Interviewer: The target is a rhodanese-like domain-containing protein from Bacteria candidate phyla.

Target sequence: MPHSRSKFTFMTPPQHLDSLDPETFFAWQHKLEGIVIDVRSPLETAQGTLTKDTLEFNLYDPLFTSKIKTLDPTKHYFLYCATGNRSKAAKQLMSALGCTFVVDLQGGIVRARSEGF

Starting nanobody, numbered sequentially along its chain: QVQLVESGGGLVQAGGTLKLSCAASGSDLSVALVAWYRQAPGKQRELVASILSNDIPNYADSVKGRFTISKDNAENTLYLRMNSLKPEDTAVYYCKALVDRSRGFYSYWGQGTQVTVSS

Predicted complex (target, then binder):
Amino acid sequence: MPHSRSKFTFMTPPQHLDSLDPETFFAWQHKLEGIVIDVRSPLETAQGTLTKDTLEFNLYDPLFTSKIKTLDPTKHYFLYCATGNRSKAAKQLMSALGCTFVVDLQGGIVRARSEGF
Amino acid sequence: QVQLVESGGGLVQAGGTLKLSCAASGSDLSVALVAWYRQAPGKQRELVASILSNDIPNYADSVKGRFTISKDNAENTLYLRMNSLKPEDTAVYYCKALVDRSRGFYSYWGQGTQVTVSS
């Protein structure tokens, strides 16, 4: 009897400050009921966001820090931007401001779109 | 035990159409995150199309407008209809399911079905 190889893998739960590939990002955002934050400019977000419930917190808005401070720091936050650089910076700032679970989308919306997300 | 079995591959002329099937057992595809991937010789496996938890299909740019992903929940089967096939679509096509279990997600793959598009 031939012995078949395993065809499955376990998707490790994300931890605070992780950068996630698109599949992991969307799977765990759904499972954790995570709050999605788009940190792009208003001109970019006018073209559409990843989900209908996405919060639009422009990283370069002078009020960005004030907006972060209004958030419940115990919730799960899932950040993205166009290519990932801004959301990496925003993730670190949110952590410094007391958020206990912040992850970002590796490669941003550009990668997610190109991979069919 | 979850199993995914692809079928429907074969040799087709450029411009032709194929419909791939992925029959699932051991899990309900209506609540899984499902996708088709492909791997051409010497290349990395790439996502072709997916259906996430909101049932909205998404497509890689290279196949958008030509391929259609769909599910038949009564038959527990995922489909990929491929129109306007090109030689660069030649690859092994894999079905993938991401299934929420007690401790997190498990991803499962089928064994693949070959699609060959002749010029």
């Amino acid at each position: 009897m031939p012995h078949s190889r395993s065809k499955f893998t376990f998707m490790t739960p994300p931890q605070h400050l992780d950068s996630l590939d698109p599949e992991t990002f969307f799977a765990w955002q759904h499972k954790l009921e995570g709050i999605v934050i788009d940190v792009r400019s208003p001109l970019e977000t006018a073209q559409g966001t990843l989900t209908k419930d996405t919060l639009e917190f422009n990283l370069y808005d002078p009020l960005f820090t004030s907006k972060i401070k209004t958030l419940d720091p115990t919730k799960h936050y899932f950040l993205y931007c166009a290519t990932g650089n801004r959301s990496k910076a925003a993730k670190q700032l949110m952590s410094a401001l007391g958020c206990t679970f912040v992850v970002d989308l590796q490669g941003g919306i550009v990668r997610a779109r190109s991979e069919g997300f | 035990q979850v199993q995914l079995v692809e079928s429907g591959g074969g040799l087709v002329q450029a411009g032709g159409t194929l419909k791939l099937s992925c029959a699932a057992s051991g899990s309900d595809l209506s609540v899984a995150l499902v996708a088709w991937y492909r791997q051409a010789p010497g290349k990395q496996r790439e996502l072709v199309a997916s259906i996430l938890s909101n049932d909205i299909p998404n497509y890689a740019d290279s196949v958008k407008g030509r391929f259609t992903i769909s599910k038949d929940n009564a038959e527990n089967t995922l489909y990929l209809r491929m129109n306007s096939l090109k030689p660069e679509d030649t690859a092994v096509y894999y079905c993938k399911a991401l299934v929420d279990r007690s401790r997190g997600f498990y991803s499962y793959w089928g064994q693949g079905t070959q699609v060959t598009v002749s010029s």

Designer: Every structure and binding effect we discuss is computed, not measured.

Interviewer: What is your best estimate: does Y106→R in the binder strengthen, weaken or preserve binding?

Designer: It weakens it, by this estimate. Y106, in CDR3, lies against the target's F8 and F10, and with arginine the binder cannot be placed reliably. A charged side chain probably suits that nonpolar patch poorly, so the change is dropped.

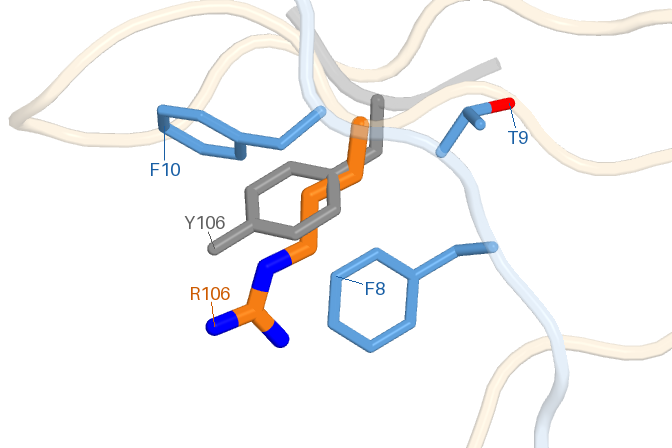
Y106→R beside target F8, T9 and F10, with the old side chain gray, the new one orange and target residues blue. Only one of the repeated predictions is pictured each time, with dashes for its possible hydrogen bonds; the text goes by what most predictions agree on, which may be fewer bonds.

Interviewer: Is it true that Y59→R + S107→K + Y108→P would leave binding unaffected?

Designer: No, predicted binding drops below that of the starting design. There, CDR2's Y59 grazes target G116, while in CDR3 S107 hydrogen-bonds to target T9 and Y108 rests on target F8. The mutant has no dependable modelled complex. Losing the ring at 108 may matter, but the changes cannot be judged separately.

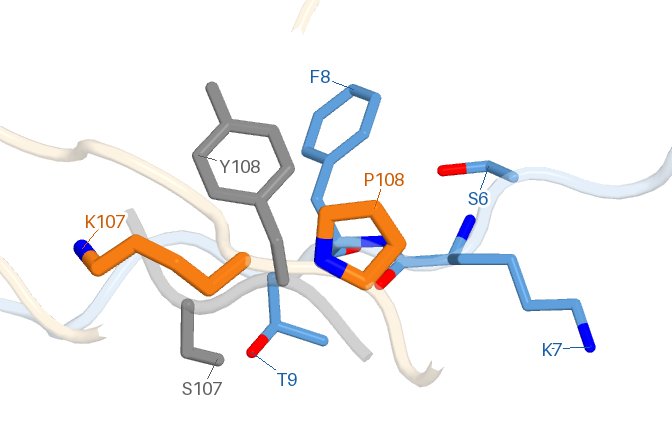
S107→K + Y108→P laid onto the earlier design's pose, near target S6, K7, F8 and T9.

Interviewer: If the starting design acquires D100→E, which way would binding move?

Designer: Downward, the prediction says. D100, in CDR3, forms a salt bridge with target K31. Glutamate keeps the charge, yet the binder's placement becomes uncertain, which suggests that side-chain length matters here.

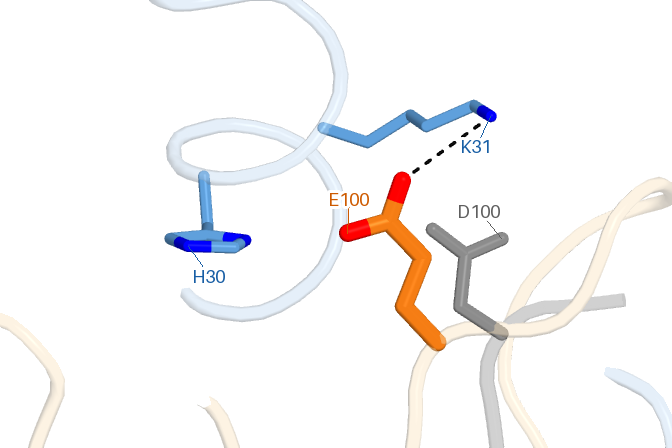
D100→E with target H30 and K31.

Interviewer: Up, down or flat: how does S107→P affect binding?

Designer: About flat, as computed. Serine hydrogen-bonds to target T9 through both backbone and side chain. Proline, lacking an amide hydrogen and a hydroxyl, gives up those bonds and nestles against target T9 and F10, while the binder's Y106 and Y108 lose touch with target F8. The new packing may offset the losses, but the change is not kept.

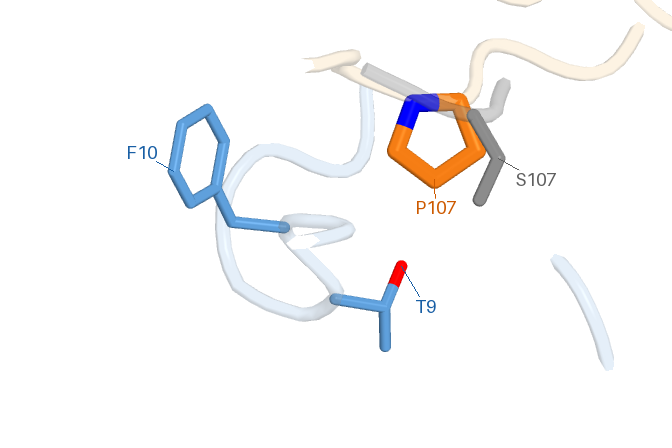
S107→P with target T9 and F10.

Interviewer: Does S53→D hurt or help binding?

Designer: It is predicted to hurt. S53, in CDR2, sits against target H30, and the aspartate mutant has no convincing bound arrangement. Histidine is often uncharged, so it may not repay the cost of bringing a carboxylate into the interface.

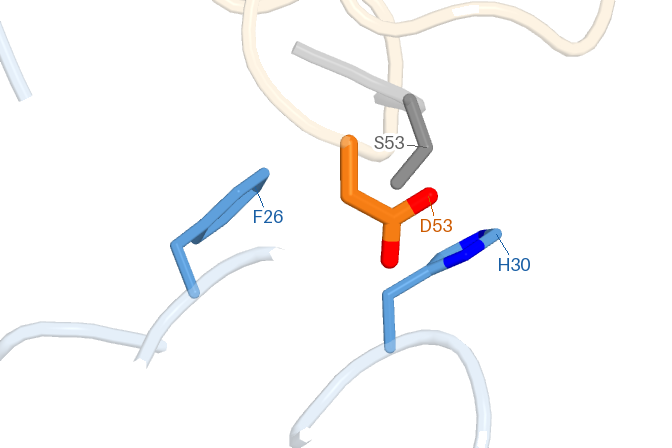
S53→D with target F26 and H30.

Interviewer: Would you estimate that L33→I strengthens, weakens or preserves binding?

Designer: Weakens, by the computed estimate. L33, in CDR1, touches target A27, and with isoleucine the docking is uncertain. Both are hydrophobic and equal in size, so shape is the likely cause: isoleucine branches closer to the backbone.

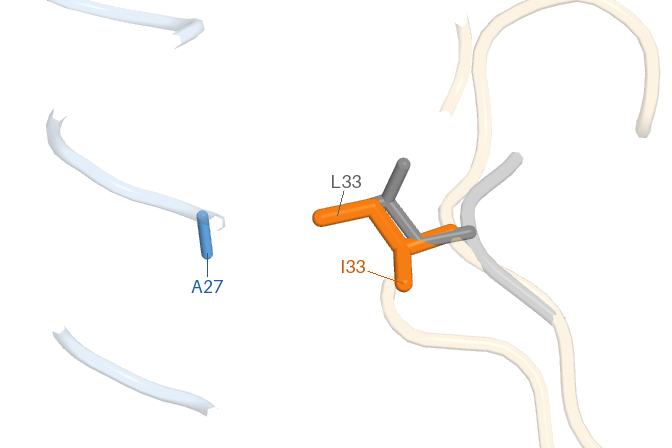
L33→I with target A27.

Interviewer: Would D100→Q leave binding unaffected?

Designer: No, binding is expected to drop. Neutral glutamine cannot reproduce the salt bridge to target K31, and no reliable complex emerges. Taken with the glutamate result, this suggests that the site prefers aspartate's short reach, probably along with its charge.

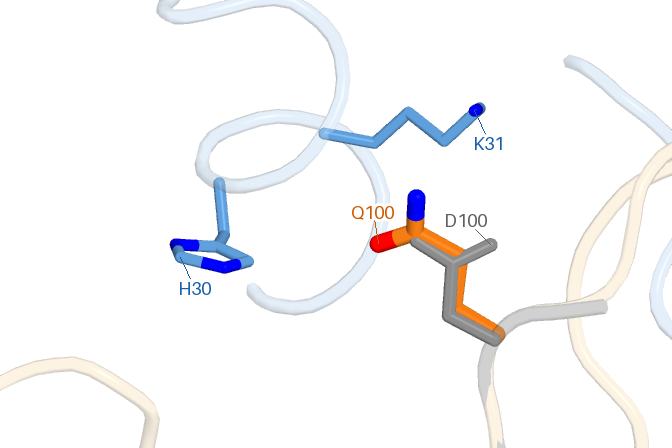
D100→Q with target H30 and K31.

Interviewer: Suppose the starting design acquires L33→F. Where does binding move?

Designer: Upward, in the prediction. Phenylalanine keeps leucine's contact with target A27 and also reaches H30 on the same helix. Elsewhere, the binder's framework W109 gains a backbone hydrogen bond to target S6. The larger, flat ring plausibly covers the helix better than leucine or isoleucine. This mutant becomes the best design so far.

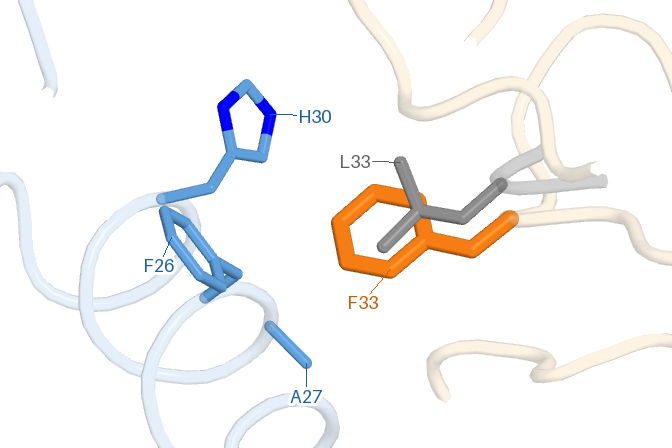
L33→F with target F26, A27 and H30.

Interviewer: Answer with up, down or flat: what does S50→N + N58→D + Y108→R do to binding?

Designer: Down, by a large predicted margin. In CDR2, S50 skims target G116 and N58 lies against target G116 and F117, while CDR3's Y108 meets target F8. The mutant cannot be positioned with confidence. New charges beside phenylalanines may be costly, though no single change can be blamed.

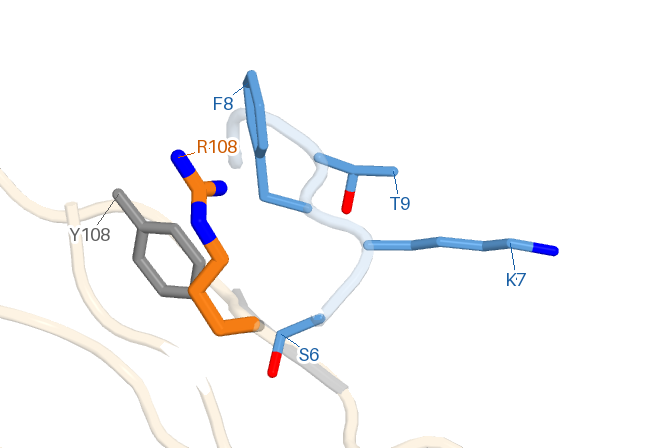
Y108→R laid onto the earlier design's pose, near target S6, K7, F8 and T9.

Interviewer: Say whether L52→R + Y59→T + G104→W hurts or helps.

Designer: It helps predicted binding. In CDR3, G104 only brushes target F10 and W28, whereas tryptophan settles against target F10 and T12. In CDR2, arginine keeps leucine's contact with target F26, and position 59 stays peripheral, near target G116 and now R113. The binder's F33 shifts from target A27 and H30 to E23 and F117, and its framework D61 gains a backbone hydrogen bond with target S114. Tryptophan's added surface is a plausible contributor, but its effect is not isolated. All three changes carry forward.

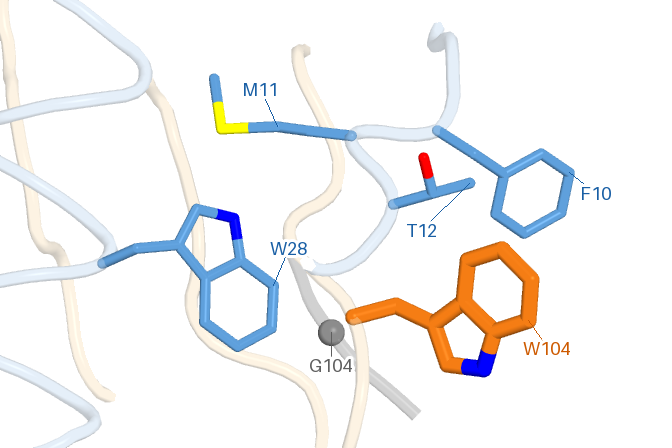
G104→W with target F10, M11, T12 and W28.

Interviewer: By your estimate, does D100→Y + F105→L + Y108→F strengthen, weaken or preserve binding?

Designer: It greatly weakens modelled binding. In the best design so far, D100 pairs with target K31, Y108 meets target F8, and CDR3's F105 sits among target M11, A27, W28 and K31. The mutant has no trustworthy placement. It loses a charge, a ring and a hydroxyl together, and any of these could contribute.

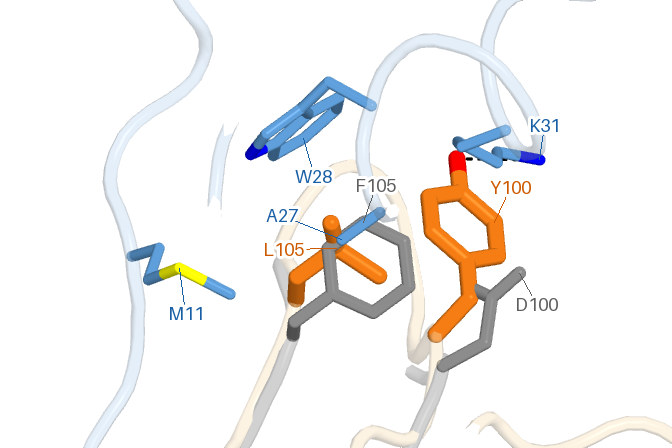
D100→Y + F105→L with target M11, A27, W28 and K31.

Interviewer: Is it true that Y106→V would leave binding as it is?

Designer: No, predicted binding rises, and the change is kept. Valine touches target F8 and F10 just as tyrosine does, so the contacts do not explain the gain. Unlike arginine, it is nonpolar, and it favors an extended backbone, which may suit a stretch that pairs with the target's strand.

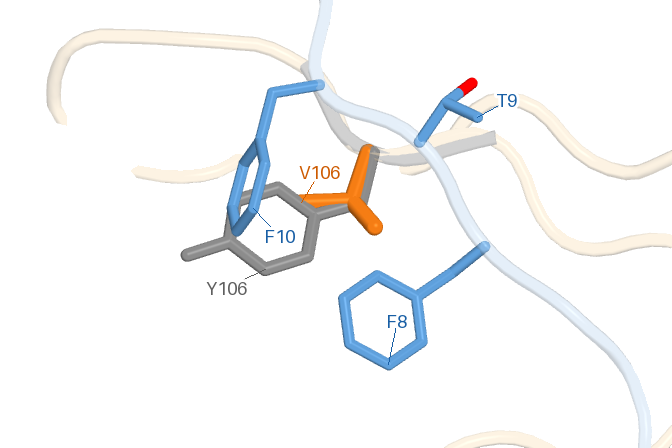
Y106→V with target F8, T9 and F10.

Interviewer: If the best design so far acquires S107→D, which direction does binding take?

Designer: Sharply downward, as modelled. The backbone hydrogen bond with target T9 survives, but aspartate lands close to the target's negatively charged E23, and binder W109 loses its backbone bond with target K7. Repulsion may be loosening the strand pairing.

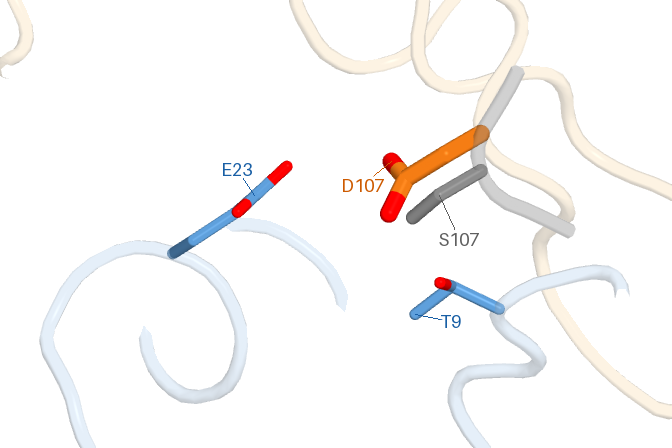
S107→D with target T9 and E23.

Interviewer: Up, down or flat for S53→V + D100→Q + S107→Q?

Designer: Far down, in the prediction. V53 makes fuller contact with target H30 than serine does, and Q107 keeps the backbone bond to target T9 while adding a side-chain one. However, Q100 trades the salt bridge with target K31 for a hydrogen bond, and framework A60 loses contact with target E115. D100→Q is unfavorable alone in the starting design, so it is a suspect, though its share here is unknown.

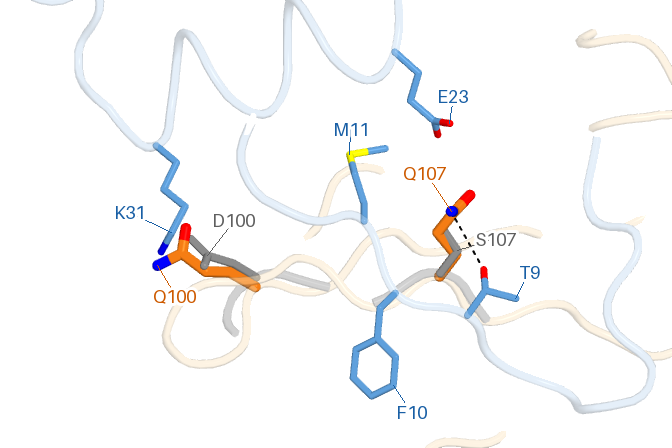
D100→Q + S107→Q with target T9, F10, M11, E23 and K31.

Interviewer: Does F105→L on its own hurt or help?

Designer: It hurts computed binding. Leucine retains the backbone hydrogen bond with target M11 and still touches target M11, A27, W28 and K31, although CDR3's L98 loses contact with target E23. My inference is that the smaller side chain fills this hollow between strand and helix less completely.

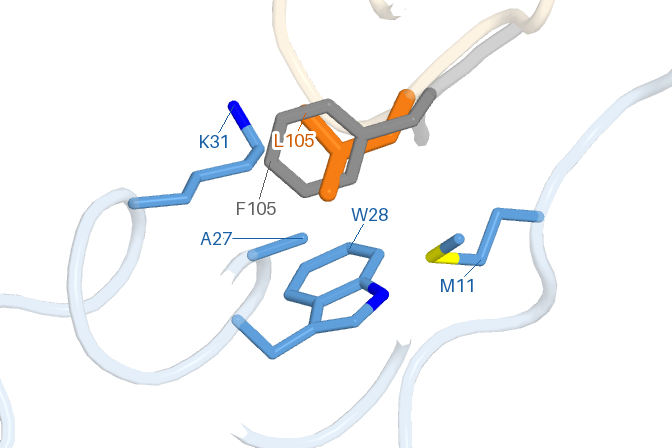
F105→L with target M11, A27, W28 and K31.

Interviewer: What is your estimate for Y108→N: stronger, weaker or preserved binding?

Designer: Much weaker, by this prediction. Asparagine still touches target F8, as the binder's Q1 now does too. Farther away, framework A60 parts from target E115, and framework D61 loses its hydrogen bonds with target S114. Tyrosine's broad ring may help hold the whole binder at an angle that allows those contacts.

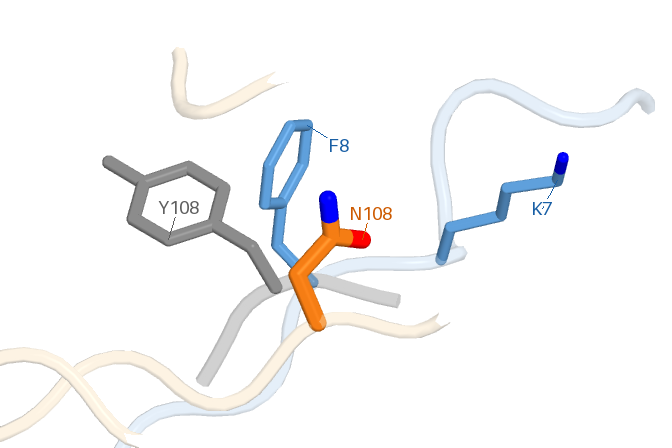
Y108→N with target K7 and F8.

Interviewer: Would binding be unaffected by S102→P + F105→H + S107→G?

Designer: No, it is expected to fall steeply. Before these CDR3 changes, S102's backbone hydrogen-bonds to target K31, F105 occupies its hollow, and S107 pairs with target T9. Afterwards, the bound arrangement is uncertain. Proline restricts the backbone, histidine adds polarity and glycine adds flexibility, so each could play a part.

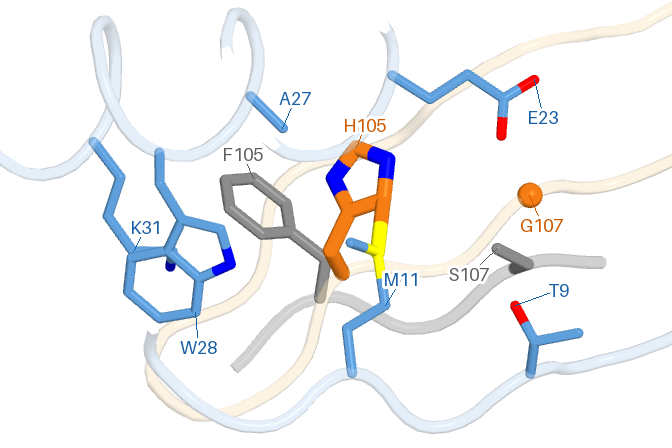
F105→H + S107→G with target T9, M11, E23, A27, W28 and K31.

Interviewer: With F33→E + S53→H + L98→Y added to the best design so far, where would binding go?

Designer: A long way down, the prediction says. Beforehand, F33 leans on target E23 and F117, S53 grazes target H30, and L98 meets target M11 and E23. No credible complex emerges for the mutant. Glutamate could repel target E23 and the larger side chains could crowd the helix, but these effects cannot be separated.

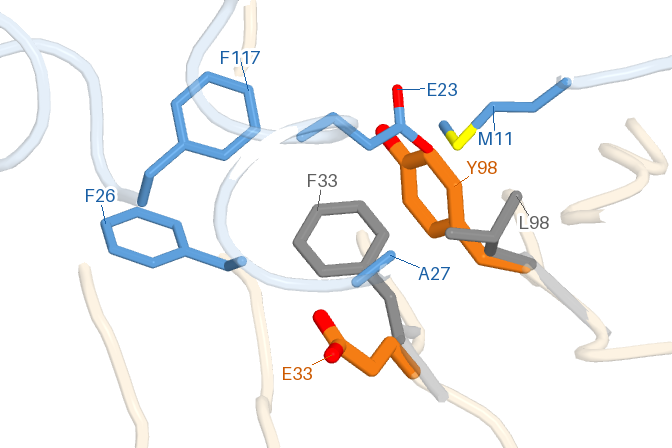
F33→E + L98→Y laid onto the earlier design's pose, near target M11, E23, F26, A27 and F117.

Interviewer: Which design comes out best overall?

Designer: The one carrying L33→F + L52→R + Y59→T + G104→W + Y106→V. It is predicted to bind far better than the starting design, with moderate confidence in the modelled interface.

Its sequence: QVQLVESGGGLVQAGGTLKLSCAASGSDLSVAFVAWYRQAPGKQRELVASIRSNDIPNTADSVKGRFTISKDNAENTLYLRMNSLKPEDTAVYYCKALVDRSRWFVSYWGQGTQVTVSS

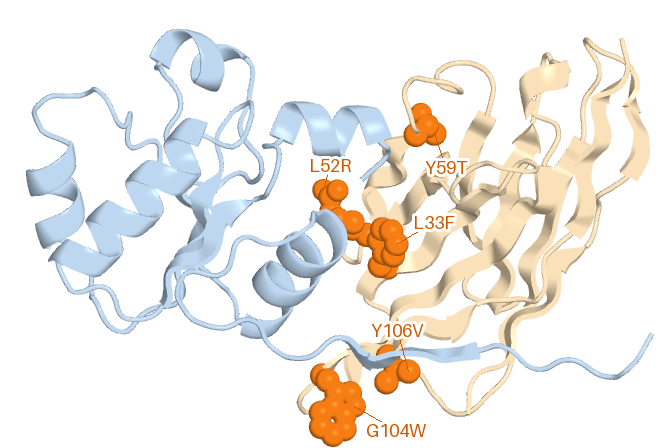
The whole final complex, with the target pale blue, the binder pale orange and side chains that differ from the start as orange spheres.

Interviewer: What does this target want from a binder?

Designer: The predictions favor backbone pairing along the target's strand, with binder F105, S107 and W109 bonded to target M11, T9 and K7. Around that pairing they favor phenylalanine at 105 between strand and helix, compact nonpolar valine at 106 against target F8 and F10, and tyrosine at 108 on target F8. Tryptophan at 104 extends the packing, though it is favored only as part of a group with R52 and T59.

Along the target's helix, they favor an aromatic ring at binder position 33 and a short acid at 100 for target K31. The binder's K96 also pairs with target E23, and its L98 meets target M11 and E23. At the target's C-terminal end, binder L47 and N58 cover G116 and F117, while binder A60 and D61 engage E115 and S114, though no mutant isolates these contacts.

The predictions argue against aspartate at binder position 53 or 107, arginine at 106, isoleucine at 33, a longer side chain at 100, and a smaller one in place of the ring at 105 or 108. Even conservative swaps can lower predicted binding, so a side chain needs to suit this surface in shape as well as chemistry.